# A nanobody against a LytTR family protein from Telluribacter

The target was a LytTR family DNA-binding domain-containing protein from Telluribacter, possibly a single domain of it.

Target sequence: MHLYPSVSTPKVPSVHVGAHTHVNPNTIVRMVALRNYTQLFFTDRKSFIVSRTLKYLEETLQPYGNFVRINRHESVNELYVKKCLKSGVVILRDESRIVPSRRRAKKTFEYFNGVQRLY

Starting nanobody, numbered sequentially rather than by an antibody scheme: EVQLVESGGGLVQPGGSLRLSCTASGMISDILKMGWYRQAPGNQRELAATITFFGRIYYADSVKGRFTISRDKNTVYLQMNSLKPEDTAVYYCHLVIIASGLRQVEYWGQGTQVTVSS

The two are predicted to dock like this:
Amino acid sequence: MHLYPSVSTPKVPSVHVGAHTHVNPNTIVRMVALRNYTQLFFTDRKSFIVSRTLKYLEETLQPYGNFVRINRHESVNELYVKKCLKSGVVILRDESRIVPSRRRAKKTFEYFNGVQRLY
Amino acid sequence: EVQLVESGGGLVQPGGSLRLSCTASGMISDILKMGWYRQAPGNQRELAATITFFGRIYYADSVKGRFTISRDKNTVYLQMNSLKPEDTAVYYCHLVIIASGLRQVEYWGQGTQVTVSS
Repeated sequence: MHLYPSVSTPKVPSVHVGAHTHVNPNTIVRMVALRNYTQLFFTDRKSFIVSRTLKYLEETLQPYGNFVRINRHESVNELYVKKCLKSGVVILRDESRIVPSRRRAKKTFEYFNGVQRLY
Repeated sequence: EVQLVESGGGLVQPGGSLRLSCTASGMISDILKMGWYRQAPGNQRELAATITFFGRIYYADSVKGRFTISRDKNTVYLQMNSLKPEDTAVYYCHLVIIASGLRQVEYWGQGTQVTVSS
């Protein structure tokens, strides 16, 4: 018996993220560290928490998702980034704001304002 | 409505090369990711290579160093060198776009067969 869907979309292989749950990585908007747990936020379902660290999830999802660490506690899926301000603040497509760590601010800005984009 | 048209598959000997291409057409606005998946008979579809809007490239370990993904506007290419029998599969073009709001929409090509036989 599953409390959560264990199916992938028929078009993309699912990834096991913990809590007996498989998800399409393209549906994950961001991941927020809560000590040794991580909360996952989605486009198509309610957020939930898994007993895996943010670092572990970043490594597991690296092949399927496009996650960029913004600060000590947060990684975002670049698919949902609307823009990045000169300060390094990341604005998601839902207008959420994520403040970079001081040491990451410049690299964050440079990453999202690189010369090659798909338009 | 978006369509993906793949080409470039075929039969080659081990060690050979093929170049796949995939062109996205139709009502395309915000392309966020393009890539190639492959599926051998009886297996799940697996990721081979992707390239994102911000230019991040990923290769599966099994193809790293032998395959090269590139893009030119709405067209994505996969240069496959040093092909092995293990690379035999149907290769599917994959496209992720953003529709209105935050909803991603994903499209797949019909697939192109790559066969590497000794």

All structures and binding effects described here were computed rather than measured, and they may be mistaken.

## CDR2 and its neighbours around target E78

Trial 1 introduced F54W in CDR2, and the prediction was that it strengthened binding. Binder F54 had rested against target E78, V81 and F112. Tryptophan kept these contacts, extended to target K82 and R117, and formed a hydrogen bond to the E78 backbone. The site probably suited an indole, which offers a broader face than a phenyl ring as well as an NH donor. This variant became the current lead.

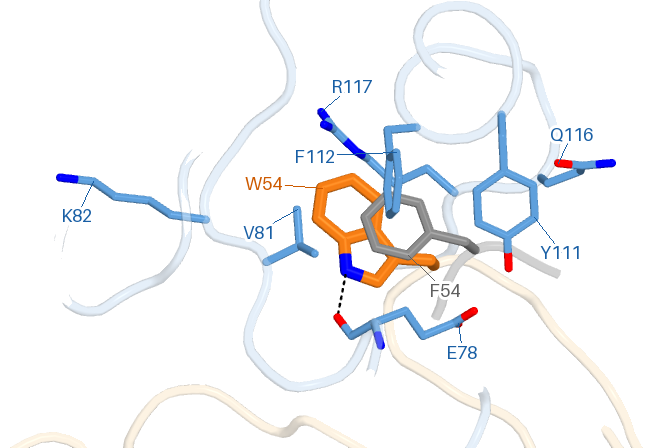
F54W beside target E78, V81, K82, F112 and R117, with the old side chain gray, the new one orange and target residues blue. Dashes in these pictures mark polar contacts in a single prediction; the text goes by what most predictions agree on, which may be fewer bonds.

In trial 2, the computed effect of T52K+R56N+E106W was much weaker binding. In the current lead, CDR2 residues T52 and R56 had hydrogen-bonded to target E78 and Y111, respectively, and CDR3 residue E106 to target N24 and N26. The variant had no reliably modelled binding position, so the loss could not be traced to any one substitution. All three were discarded.

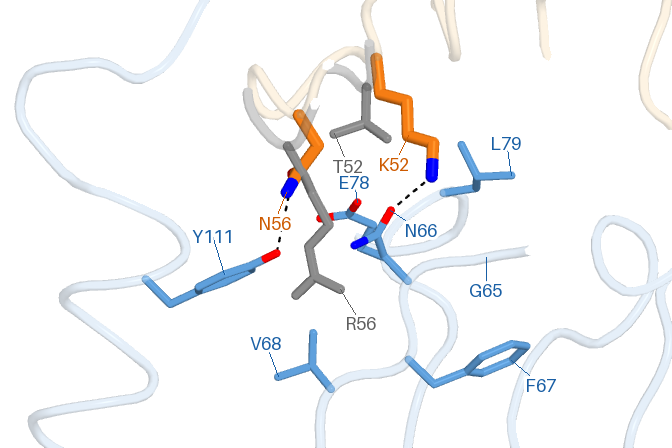
T52K and R56N near target N66, E78, L79 and Y111.

Binding by the K33Q+F53S+Y58N variant of trial 3 was predicted to surpass that of the current lead. In CDR1, K33 had hydrogen-bonded to target N26 and N66 and lain against L79, whereas glutamine kept only the bond to N66. In CDR2, serine gave up the contacts of F53 with target L118 and Y119. Binder Y58 had only grazed target P63, but asparagine hydrogen-bonded to N66. Amides can both donate and accept hydrogen bonds, which may have suited them to this target asparagine, although the trial did not separate the contributions. All three substitutions were carried forward.

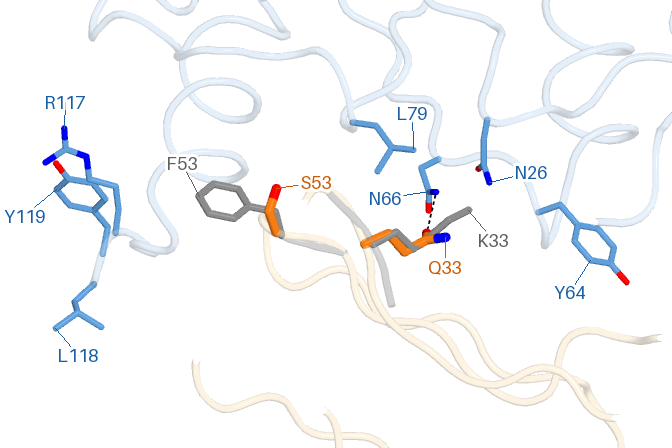
K33Q and F53S with target N26, N66, L79, L118 and Y119.

For this binder, R56V (trial 4) was expected to hinder binding severely. In the current lead, this CDR2 arginine lay along target N66 and E78, formed a salt bridge with E78 and hydrogen-bonded to the F67 backbone. With valine, no dependable complex emerged. A short, nonpolar side chain presumably lacked the reach and charge for this role, and arginine stayed.

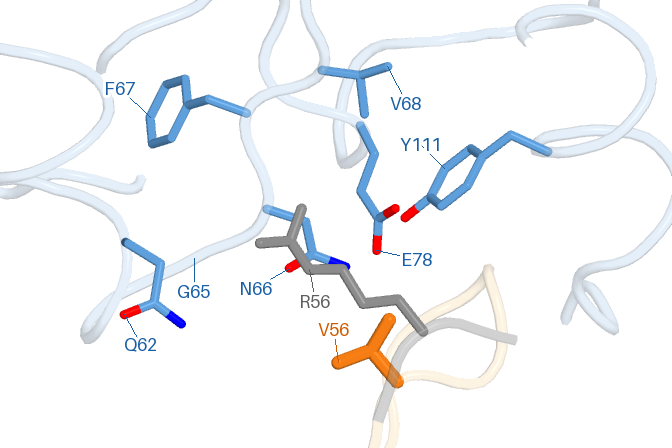
R56V near target N66, F67 and E78.

## CDR3 between target N26 and Y80

In trial 5, the Q104F variant's modelled affinity seemed the same as that of the current lead. Binder Q104 had touched target Y80, while phenylalanine leaned on target N26, and binder E106 lost its hydrogen bond to that residue. Among other adjustments, framework L47 gained a backbone hydrogen bond to target Y64. Gains and losses may have cancelled, and the substitution was not kept.

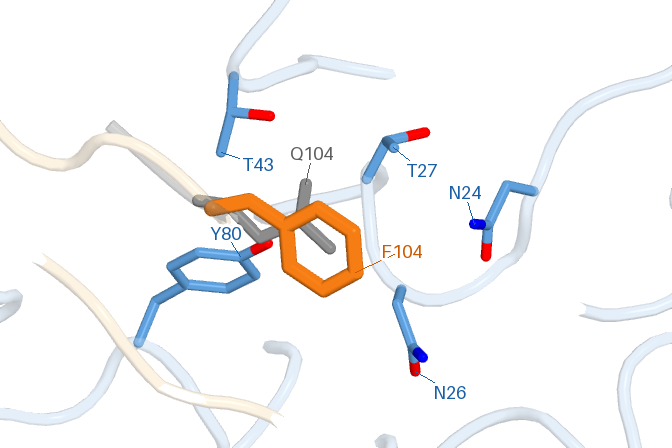
Q104F among target N26, T43 and Y80.

## CDR1 and CDR2 around target N66 and L79

Trial 6 evaluated L32I in CDR1, and this binder was predicted to bind far more weakly than the current lead. Leucine had nestled against helical target residue L79, but isoleucine met target R93 instead, and the nanobody shifted. Binder Q33 lost its bond to target N66 and framework Y37 left target P13, although new hydrogen bonds formed elsewhere. Because the two isomers are similarly hydrophobic, shape was the likelier cause. Leucine was retained.

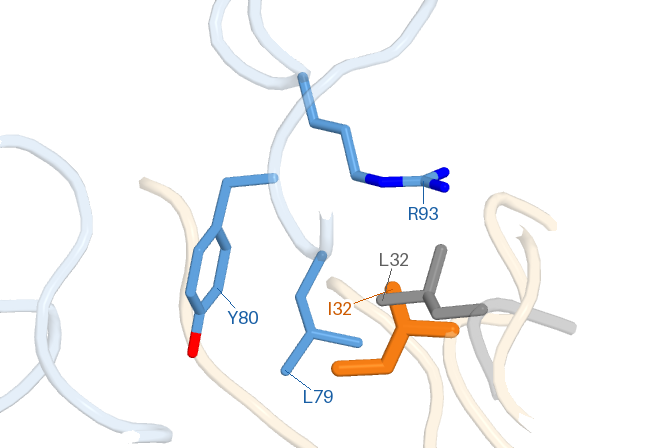
L32I beside target L79, Y80 and R93.

Trial 7 made the CDR2 substitution T52V, and the prediction was that it greatly weakened binding. Binder T52 had sat among target N66, E78 and L79, hydrogen-bonded to E78. The valine variant could not be placed on the target with confidence. Valine has nearly the shape of threonine but carries a methyl in place of the hydroxyl, so the comparison pointed to that hydroxyl as an important partner for the target carboxylate. Threonine stayed.

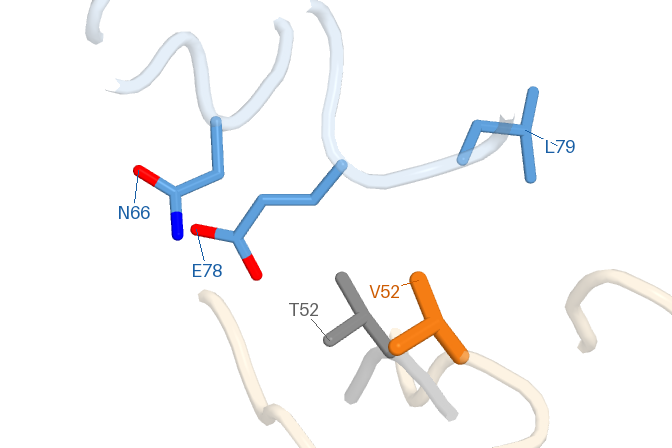
T52V among target N66, E78 and L79.

In trial 8, the expected effect of Q33K, a return to the starting residue, was weaker binding. Lysine exchanged the glutamine's bond to target N66 for hydrogen bonds to target N26 and the Y64 backbone, and touched L79. Several contacts appeared elsewhere, but framework Y37 and L47 lost their packing against target Y64, and binder D30 left target R93. Glutamine probably allowed a better overall seating. It was kept, and the result suggested that K33Q had contributed to the gain in trial 3.

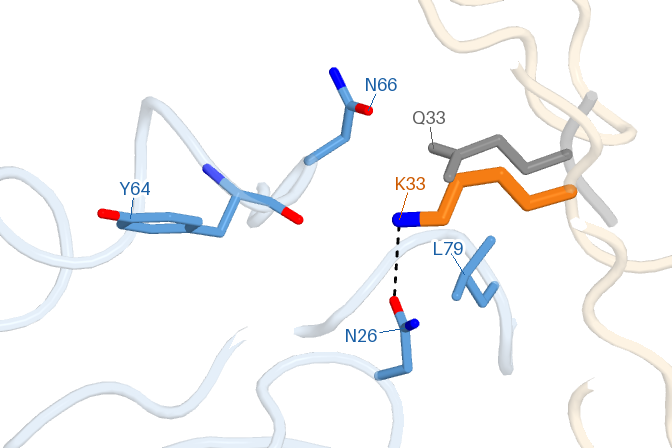
Q33K with target N26, Y64, N66 and L79.

Predicted binding by the L32M+T52F+I98V variant of trial 9 trailed far behind that of the current lead. Binder L32 had contacted target L79, T52 had bonded to target E78, and I98 in CDR3 had rested on target Y80 and R93. No credible arrangement was found for the variant. Removing the hydroxyl at position 52 may have sufficed, as in trial 7, but the other substitutions could also have mattered. None was adopted.

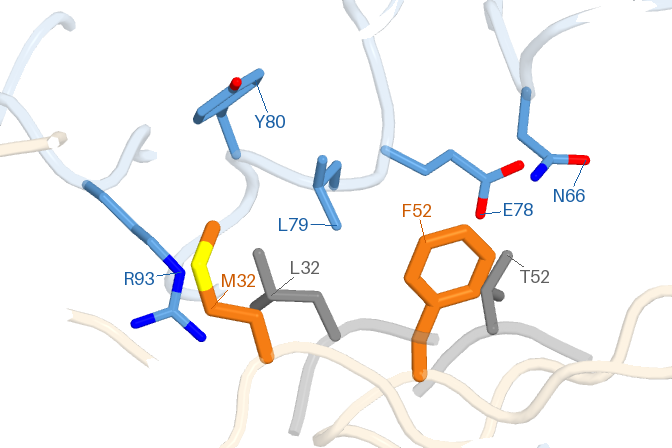
T52F and L32M near target N66, E78, L79, Y80 and R93.

For this binder, L32V (trial 10) was computed to help binding. Valine preserved the leucine's contact with target L79. Meanwhile, binder L47 and S53 gained backbone hydrogen bonds to target Y64 and L118, respectively, and binder W54 regained target R117. Each of these had also appeared in a variant that did not improve, so none explained the result alone. Valine branches at the same carbon as isoleucine but is one carbon smaller, and it may have let the surfaces settle together where isoleucine crowded them. This variant became the current lead.

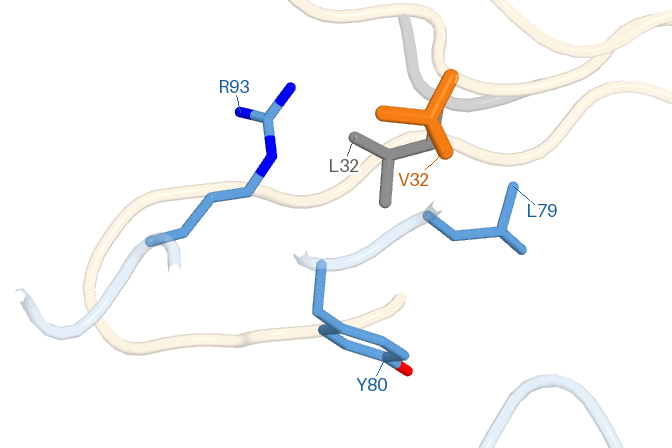
L32V beside target L79, Y80 and R93.

## CDR3 and the margins of the interface

In trial 11, the R103L variant's predicted affinity appeared to match that of the current lead. Neither arginine nor leucine at this CDR3 position held a lasting contact with the target, which probably explained why removing the charge made so little difference. Arginine was left in place.

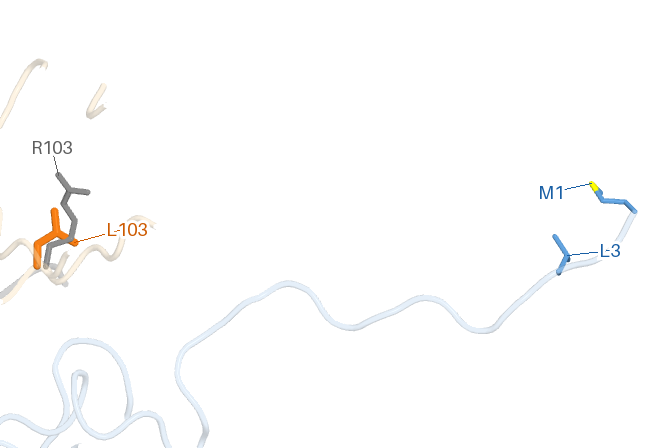
R103L with target M1 and L3.

Trial 12 evaluated E106T, and this binder was expected to bind more weakly than the current lead. The CDR3 glutamate had hydrogen-bonded to target N24 and N26, whereas threonine made no persistent contact. Binder Q33 also lost its bond to target N66, and L47 lost contacts with target P63 and Y64. Although polar, threonine was probably too short to reach the asparagine amides, and glutamate was retained.

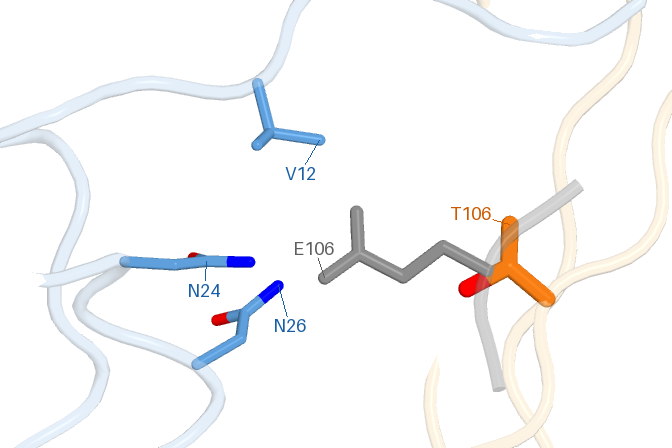
E106T near target V12, N24 and N26.

Trial 13 introduced L102M in CDR3, and the prediction was that it left binding essentially unchanged. Methionine lay against target V29, Y80, R93 and D94, just as leucine had. A flexible nonpolar side chain of similar size apparently covered this patch equally well. The current lead kept its leucine.

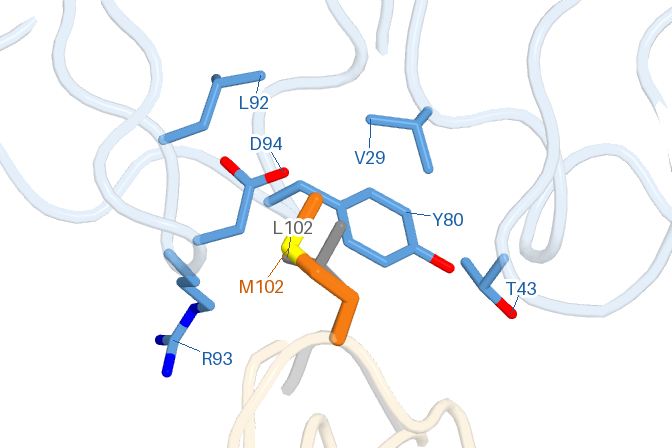
L102M against target V29, Y80, R93 and D94.

In trial 14, the modelled effect of S53R+Y59K+V105Y was that binding became neither appreciably stronger nor weaker. In CDR2, S53 had shared a backbone hydrogen bond with target L118, whereas arginine brought a positive charge close to target R93. Binder position 59 merely brushed target P63 with either residue, and position 105 in CDR3 made no stable contact. Binder I51 and R71 lost their packing against L118, and L47 its bond to target Y64. The contacts did not explain why these apparent drawbacks cost so little. The substitutions were not carried forward.

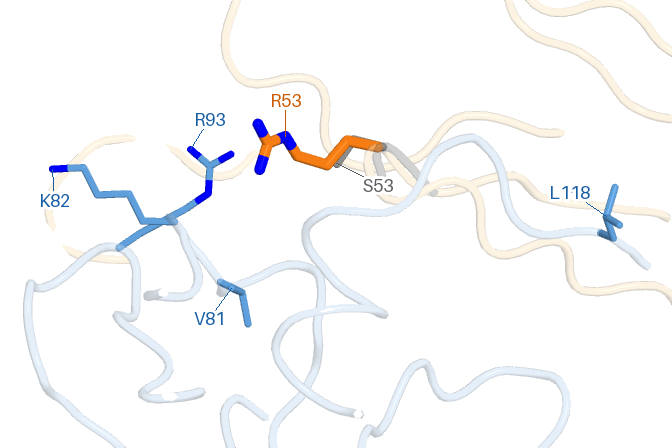
S53R near target V81, K82, R93 and L118.

Binding by the E106I variant of trial 15 was predicted to fall short of that of the current lead. Isoleucine could not replace the glutamate's hydrogen bonds to target N24 and N26. Binder Q104 picked up bonds to target Y80 and the N26 backbone, but Q33 again lost target N66, and framework W108 left target V12. Together with trial 12, this suggested that the position needed a long hydrogen-bond acceptor. Glutamate stayed.

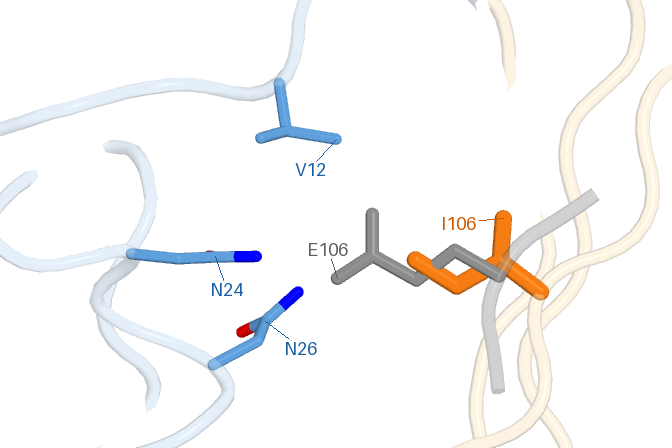
E106I near target V12, N24 and N26.

For this binder, L102V (trial 16) was computed to be roughly neutral. The shorter side chain lost the leucine's contacts with target V29 and Y80 but kept those with R93 and D94, and a backbone hydrogen bond formed to target T43. That bond may have offset the reduced packing. The substitution was not adopted.

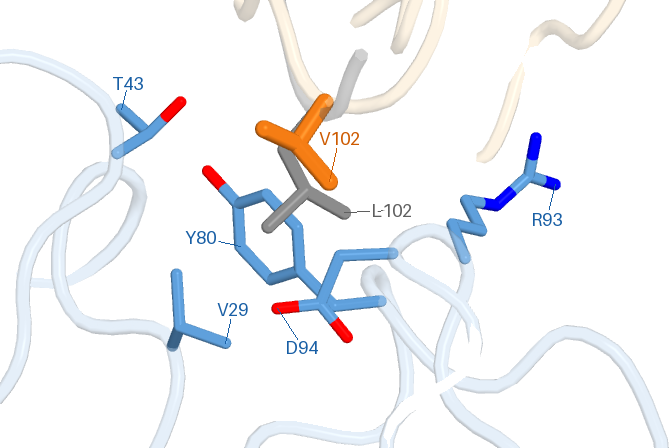
L102V among target V29, T43, Y80, R93 and D94.

## The assembled interface

The best design was the trial 10 variant, carrying L32V+K33Q+F53S+F54W+Y58N. Its complex was modelled with confidence, and it was predicted to bind far better than the starting nanobody.

Final sequence: EVQLVESGGGLVQPGGSLRLSCTASGMISDIVQMGWYRQAPGNQRELAATITSWGRINYADSVKGRFTISRDKNTVYLQMNSLKPEDTAVYYCHLVIIASGLRQVEYWGQGTQVTVSS

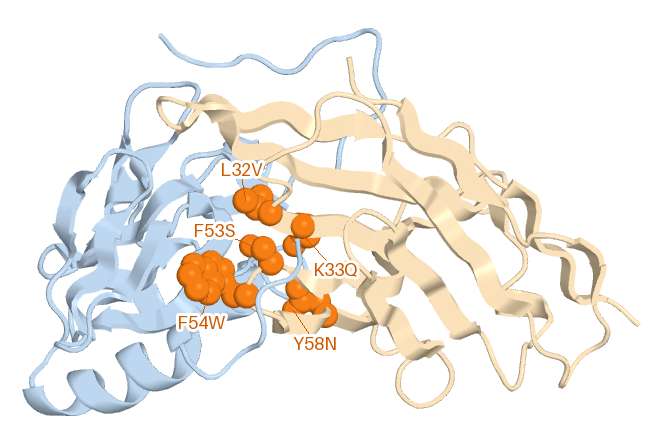
The final complex, with the target pale blue, the binder pale orange and side chains that differ from the start as orange spheres.

The predictions favored an interface centred on target E78, with a hydroxyl from binder T52, a long cation from R56, and a broad aromatic donor from W54 that also covered target V81, K82 and F112. Beside this, they favored a compact valine at binder position 32 against target L79, and a long acceptor, E106, facing target N24 and N26. Target N66 was met by the amides of binder Q33 and N58, although only Q33 was tested alone.

Binder framework residues Y37, R45, L47 and W108 supplied further packing around target residues 9–13, P63 and Y64, while binder D30 and I98 engaged target R93. Binder position 102 accepted leucine, methionine or valine, and the substitutions tried at 53, 59 and 103–105 revealed no clear side-chain requirement.

The predictions argued against removing the hydroxyl at binder position 52 or the arginine at 56, against shortening E106 or making it nonpolar, and against lysine at 33 or isoleucine at 32. Even seemingly conservative exchanges, such as T52V and L32I, carried large predicted costs near the centre of this interface.